Q: The target is a Type VI lipoprotein IgE-like C-terminal domain-containing protein from a Chlamydiia bacterium, and the binder is a nanobody, numbered sequentially along its chain.

Target: MNRMRLGICLLLFALVTSCTAQKQEETLTIQIRTTKSTNRGTPLYMIVKEATMAEYLLDDYHEIATQSFWKESEEKHLVKKVIIPGKTNKIVIDVPKKEGSMGLYFIFSNPGECWKYMIDQPQSKRVKVLLGEDQYEAINVYDG

Starting design: EVQLVESGGGLVQAGGSLRLSCVASGITSRSPLMAWYRQPPGNERDWVATIDDGGTDYADSVKGRFTVSRDNAKNTLYLQMNSLEPEDTATYYCWDGIRMIWGQGTLVTVSS

How does the nanobody sit?

A: Its Pro32 in CDR1 and Ile98 in CDR3 rest against Phe69 and Trp70 on a target helix. Its Leu33 and Asp52 cover the target's strand residues Tyr45 and Val82. Binder Tyr37, Trp47, Trp95 and Trp102 meet target loops, while binder Asp46 and Asp57 form salt bridges with target Lys36 and Lys87, respectively. All structures and outcomes here are predictions of interface quality, with no experiment behind them. Each design is compared with the template, the best design so far.

Q: What does Asp52 to Asn do in CDR2?

A: It ranks far worse. Aspartate hydrogen-bonds to target Tyr45 and lies against both Tyr45 and Val82, whereas the asparagine design has no reliable pose. The two side chains are similar in size, so the carboxylate itself probably matters.

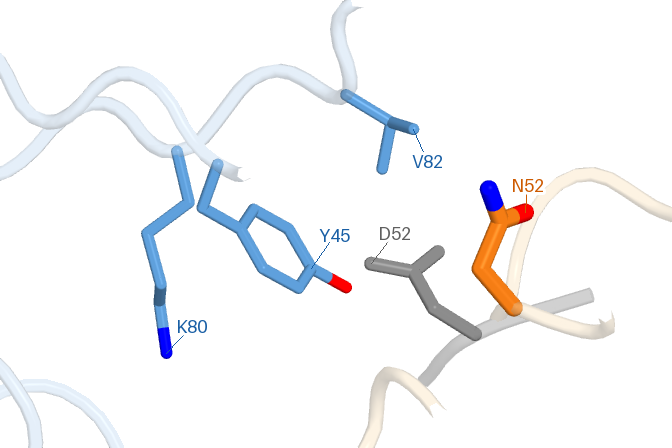
Asp52 to Asn near target Tyr45, Lys80 and Val82, with the old side chain gray, the new one orange and target residues blue. Each close-up shows one of several predicted models, with close polar atoms joined by dashes; the description keeps to bonds found in a majority of the models.

Q: And Gly97 to Leu, in CDR3?

A: The predicted effect is strongly negative. Glycine only grazes target Phe69, and with leucine the binder cannot be placed with confidence. There may be no room for a side chain, or the loop may need glycine's backbone freedom.

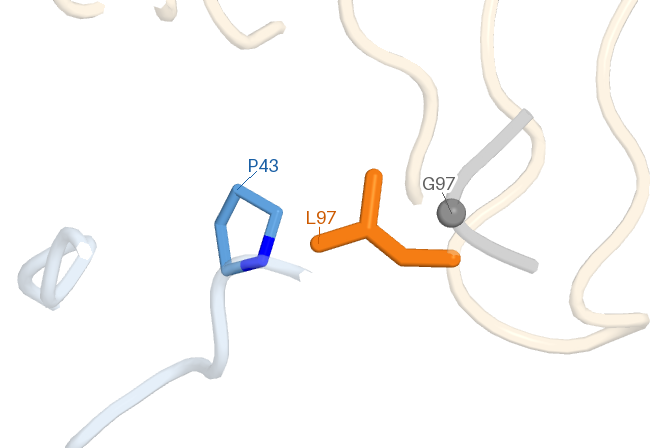
Gly97 to Leu, with target Pro43.

Q: How does Pro32 to Asn fare in CDR1?

A: It ranks better and becomes the template. Proline lies against target Phe69 and Trp70; asparagine gives up Trp70, stays on Phe69 and hydrogen-bonds to that residue's backbone. Binder Leu33 now reaches Phe69 too. These gains apparently outweigh losing binder Asp52's contact with Val82 and Asp57's salt bridge.

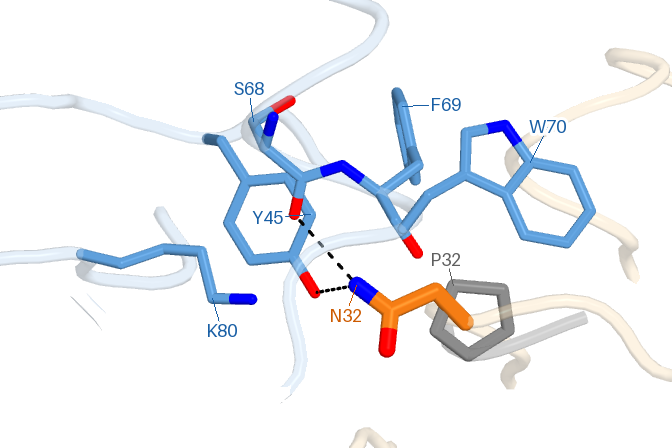
Pro32 to Asn among target Tyr45, Ser68, Phe69, Trp70 and Lys80.

Q: What about its neighbor, Leu33 to Val?

A: The calculation strongly disfavors it. Leucine spans target Tyr45, Phe69 and Val82, but the shorter valine reaches only Val82, and the pose shifts. Some contacts appear, including a hydrogen bond from binder Gly97's backbone to Tyr45, but binder Tyr37 and Asp52 lose their hydrogen bonds. Leucine's reach seems to hold the binder in position.

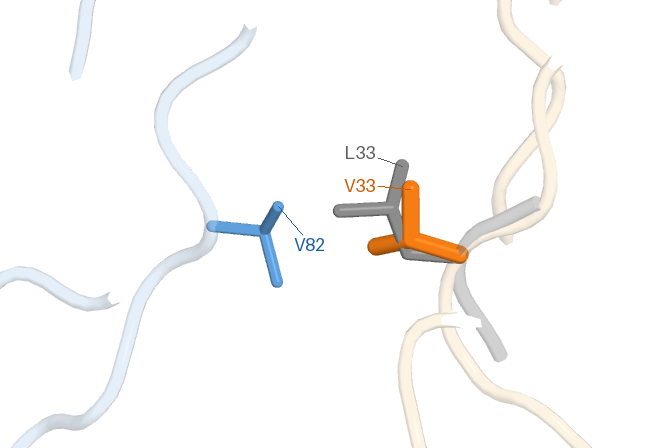
Leu33 to Val beside target Val82, with the old binder laid onto the new pose.

Q: Does Asp52 to Glu change the ranking?

A: It ranks much worse. Glutamate keeps the charge and the hydrogen bond to target Tyr45, but its packing moves from Tyr45 to Val82. Binder Asp57 even regains its salt bridge, so the contacts hardly explain the drop. Taken with the asparagine result, it suggests that both charge and length matter.

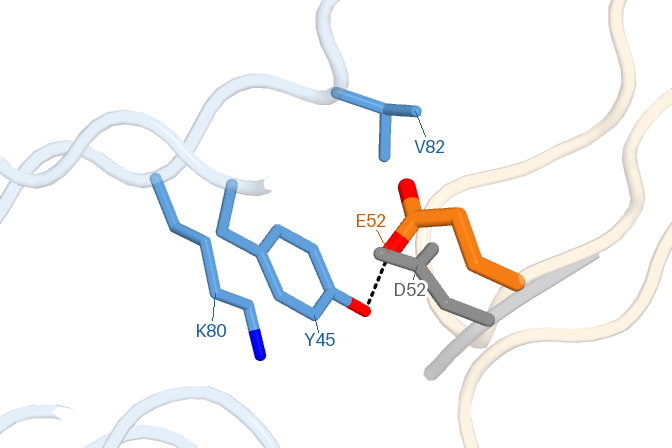
Asp52 to Glu near target Tyr45, Lys80 and Val82.

Q: What comes of Met100 to Thr in CDR3?

A: This substitution is computed to be favorable and joins Asn32 in the template. Threonine is smaller and more polar than methionine, but both rest against Ser109 in a target loop, so the contacts leave the gain unexplained.

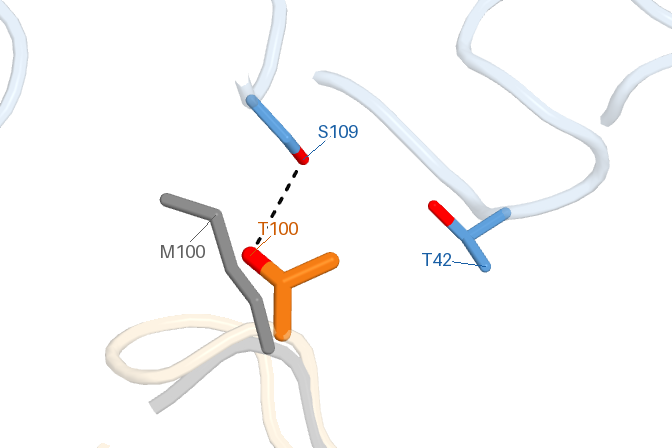
Met100 to Thr, with target Thr42 and Ser109.

Q: And Leu33 to Ala?

A: It ranks far worse. Leucine's packing against target Tyr45, Phe69 and Val82 gives way to a design with no dependable pose. As with valine, the likely problem is too little side chain to bridge the target's helix and strands.

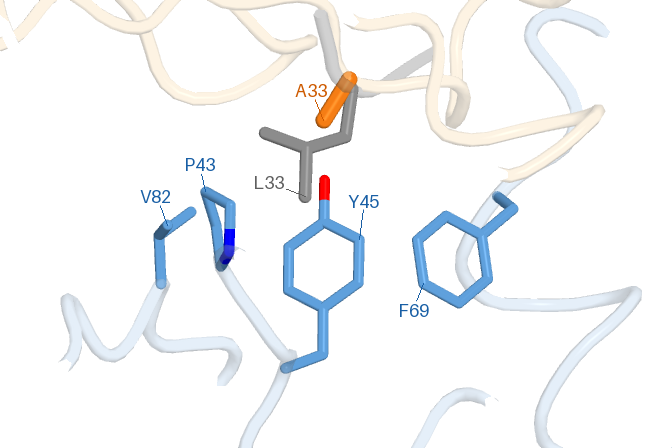
Leu33 to Ala, laid onto the earlier design's pose, with target Pro43, Tyr45, Phe69 and Val82.

Q: What happens with Arg30 to His in CDR1?

A: The predicted effect is about neutral, and the template keeps arginine. Arginine lies against target Trp70, while histidine just brushes it, suggesting that this contact contributes little.

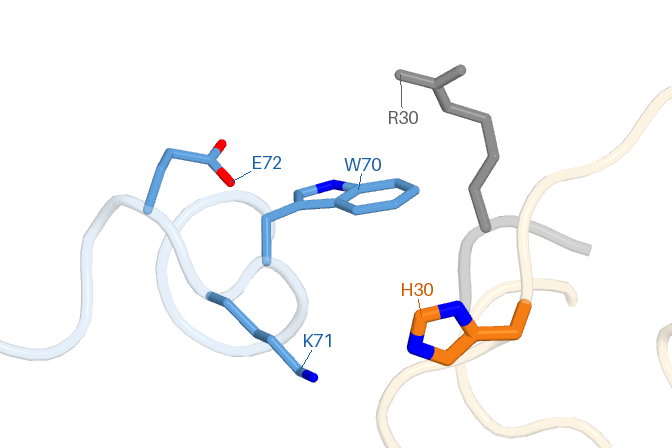
Arg30 to His near target Trp70, Lys71 and Glu72.

Q: What if the starting residue returns, Asn32 to Pro?

A: That ranks worse. In this template, asparagine hydrogen-bonds to target Tyr45 and the Ser68 backbone, and its main chain bonds to that of Phe69. Proline, which has no hydrogen-bond donor, only rests against Phe69 and Trp70. Binder Asp52 regains Val82, but Leu33 loses Phe69. The missing polar contacts are the likely cost.

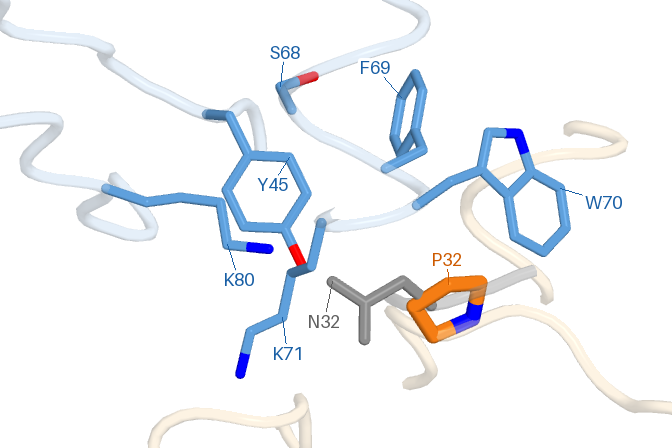
Asn32 to Pro among target Tyr45, Ser68, Phe69, Trp70, Lys71 and Lys80.

Q: How does Ile98 to Ala do in CDR3?

A: The calculation favors it, so the template now carries Asn32, Ala98 and Thr100. Alanine touches target Phe69 and Trp70 just as isoleucine does. Binder Asn32 trades its hydrogen bond to Tyr45 for bonds to the Phe69 and Lys71 backbone, and binder Arg99 comes to lie against Trp70. A smaller side chain plausibly lets both loops settle against the target.

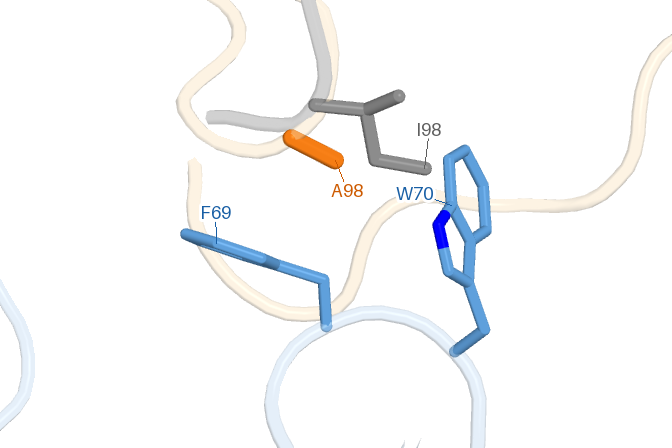
Ile98 to Ala beside target Phe69 and Trp70.

Q: And Ser29 to Arg, in CDR1?

A: It ranks about the same, so serine stays. Both residues contact target Trp70, and the added length and charge bring no evident benefit.

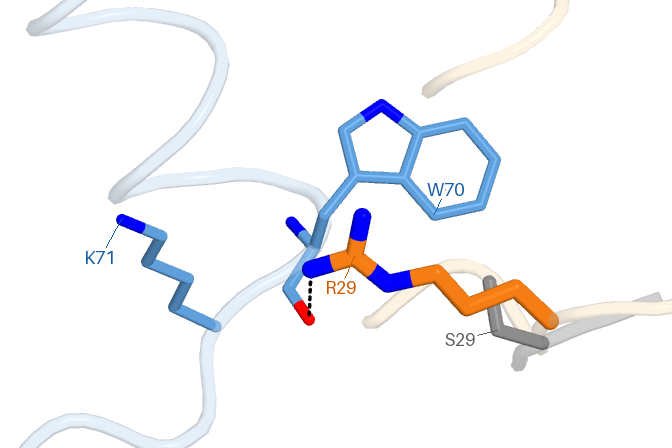
Ser29 to Arg near target Trp70 and Lys71.

Q: What is the effect of Ala98 to Thr?

A: The predicted effect is negative. Threonine still meets target Phe69 and Trp70, but binder Asn32 loses its bond to the Lys71 backbone and binder Arg99 leaves Trp70. Even a small branched side chain seems to undo part of the fit that alanine allows.

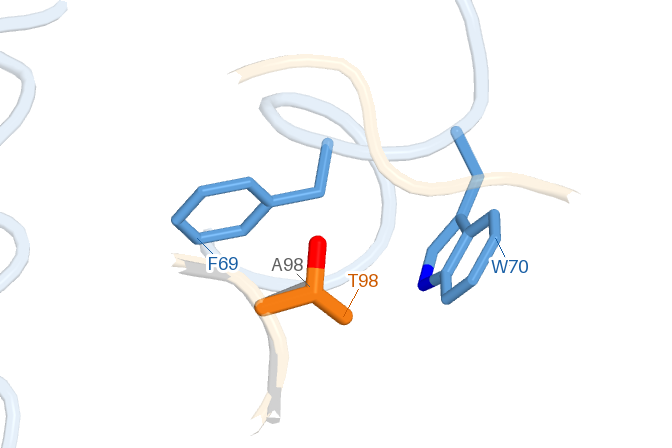
Ala98 to Thr beside target Phe69 and Trp70.

Q: What about Gly97 to Gln?

A: It is computed to be highly unfavorable. Where glycine skims target Phe69, glutamine presses against Tyr45. Binder Asn32 gains a bond to Tyr45 and binder Asp46 a salt bridge with Lys36, but Asn32 loses its bonds to the Phe69 backbone and binder Ser29 leaves Trp70. With leucine also ranking far worse, the trouble is probably bulk or backbone constraint rather than polarity.

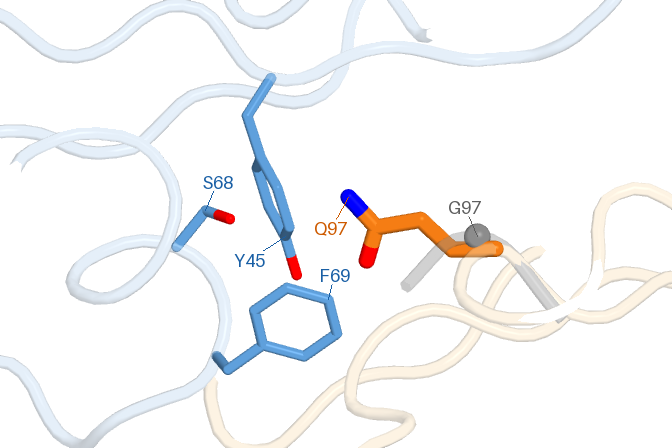
Gly97 to Gln near target Tyr45, Ser68 and Phe69.

Q: How does Thr50 to Glu fare in CDR2?

A: The design ranks much worse. Threonine sits in light contact with target Pro43, Val82 and Ile84, while glutamate leaves the pose uncertain. All three neighbors are nonpolar, so a longer, charged side chain may be buried without a partner.

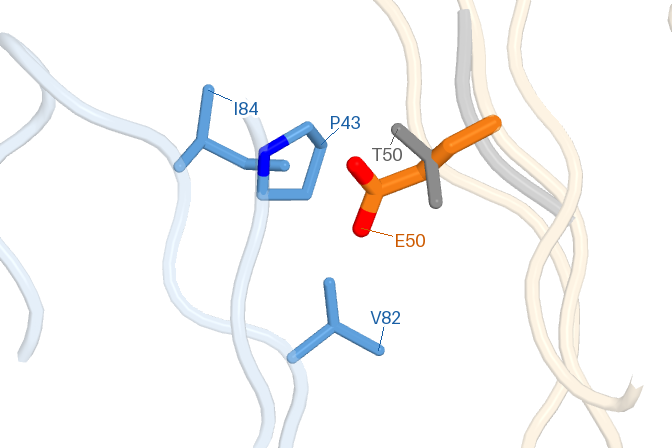
Thr50 to Glu, laid onto the earlier design's pose, with target Pro43, Val82 and Ile84.

Q: And Asn32 to Tyr?

A: It is disfavored by the calculation. Tyrosine keeps the main-chain bond with target Phe69, stretches along Phe69 through Glu72 and hydrogen-bonds to the Glu72 backbone. It gives up asparagine's side-chain bonds to the backbone of Ser68, Phe69 and Lys71, and broader coverage apparently cannot replace that compact network.

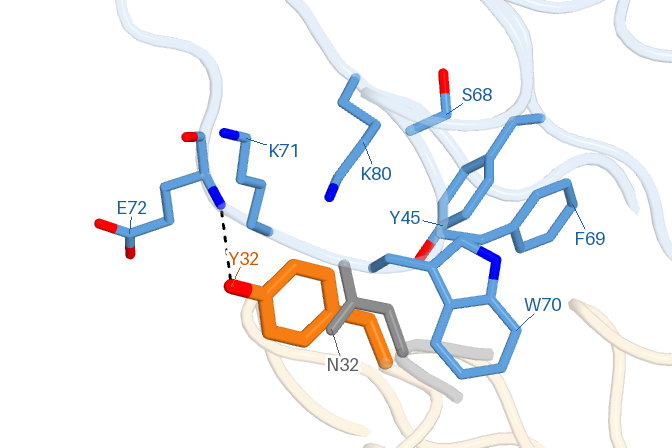
Asn32 to Tyr among target Tyr45, Ser68, Phe69, Trp70, Lys71, Glu72 and Lys80.

Q: What does Ala98 to Phe do?

A: It ranks worse. The ring contacts the same target residues as alanine, Phe69 and Trp70, but binder Asn32 loses its side-chain bonds to the Phe69 and Lys71 backbone, and binder Arg99 no longer meets Trp70. As with isoleucine and threonine, extra bulk seems to cost the neighbors their contacts.

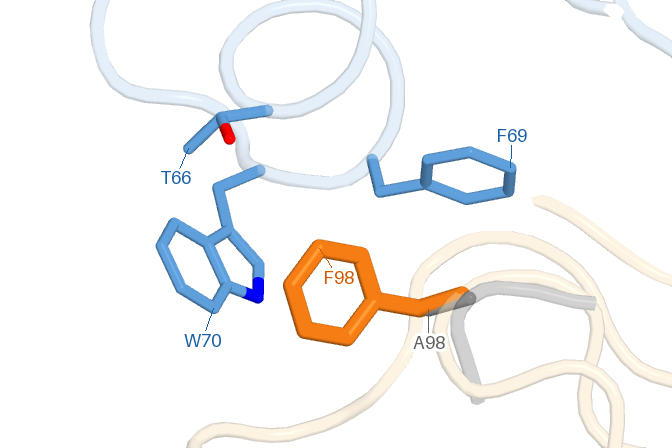
Ala98 to Phe near target Thr66, Phe69 and Trp70.

Q: How does Asn32 to Pro fare with Ala98 in place?

A: It is computed to be unfavorable here too. Proline rests on target Phe69 and Trp70 but makes none of asparagine's hydrogen bonds to the backbone of Ser68, Phe69 and Lys71. Binder Ser29 also loses Trp70. This again points to the value of a polar anchor.

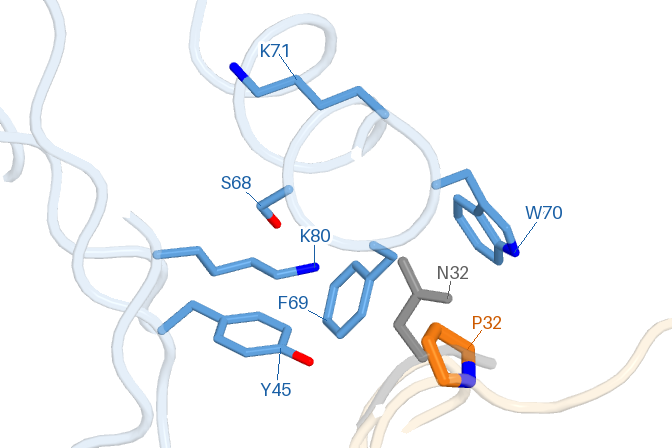
Asn32 to Pro in the Ala98 template, among target Tyr45, Ser68, Phe69, Trp70, Lys71 and Lys80.

Q: Which design is best overall?

A: The one carrying Pro32 to Asn, Ile98 to Ala and Met100 to Thr. It ranks far better than the start, and its interface is predicted with confidence.

Final design: EVQLVESGGGLVQAGGSLRLSCVASGITSRSNLMAWYRQPPGNERDWVATIDDGGTDYADSVKGRFTVSRDNAKNTLYLQMNSLEPEDTATYYCWDGARTIWGQGTLVTVSS

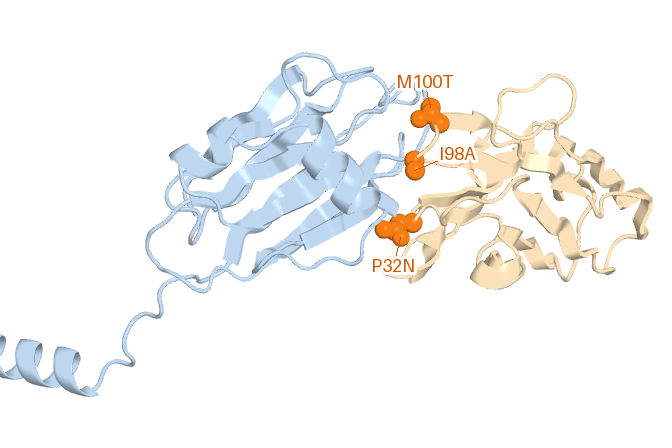
The whole final complex, with the target pale blue, the binder pale orange and side chains that differ from the start as orange spheres.

Q: What does this target want from a binder?

A: The predictions favor a close fit around the target's Phe69 and Trp70 and across its Tyr45 and Val82. On the binder, that means asparagine at 32 to hydrogen-bond with the target backbone, leucine at 33 to bridge helix and strands, and aspartate at 52 to engage Tyr45. Glycine at 97 and alanine at 98 appear to leave room for that fit. Threonine is favored over methionine at 100, for unclear reasons, while 29 and 30 each tolerate the one substitution tried.

The modelled interface also includes binder Tyr37, Trp47, Trp95 and Trp102 against target loops, and salt bridges from binder Asp53 and Asp57 to target Lys80 and Lys87, though no design varies these positions.

The predictions argue against proline or tyrosine at 32, shortening Leu33, putting glutamate at 50, changing Asp52 even conservatively, and adding bulk at 97 or 98. At this site they favor side chains that fit precisely and preserve their neighbors' hydrogen bonds over those that simply cover more surface.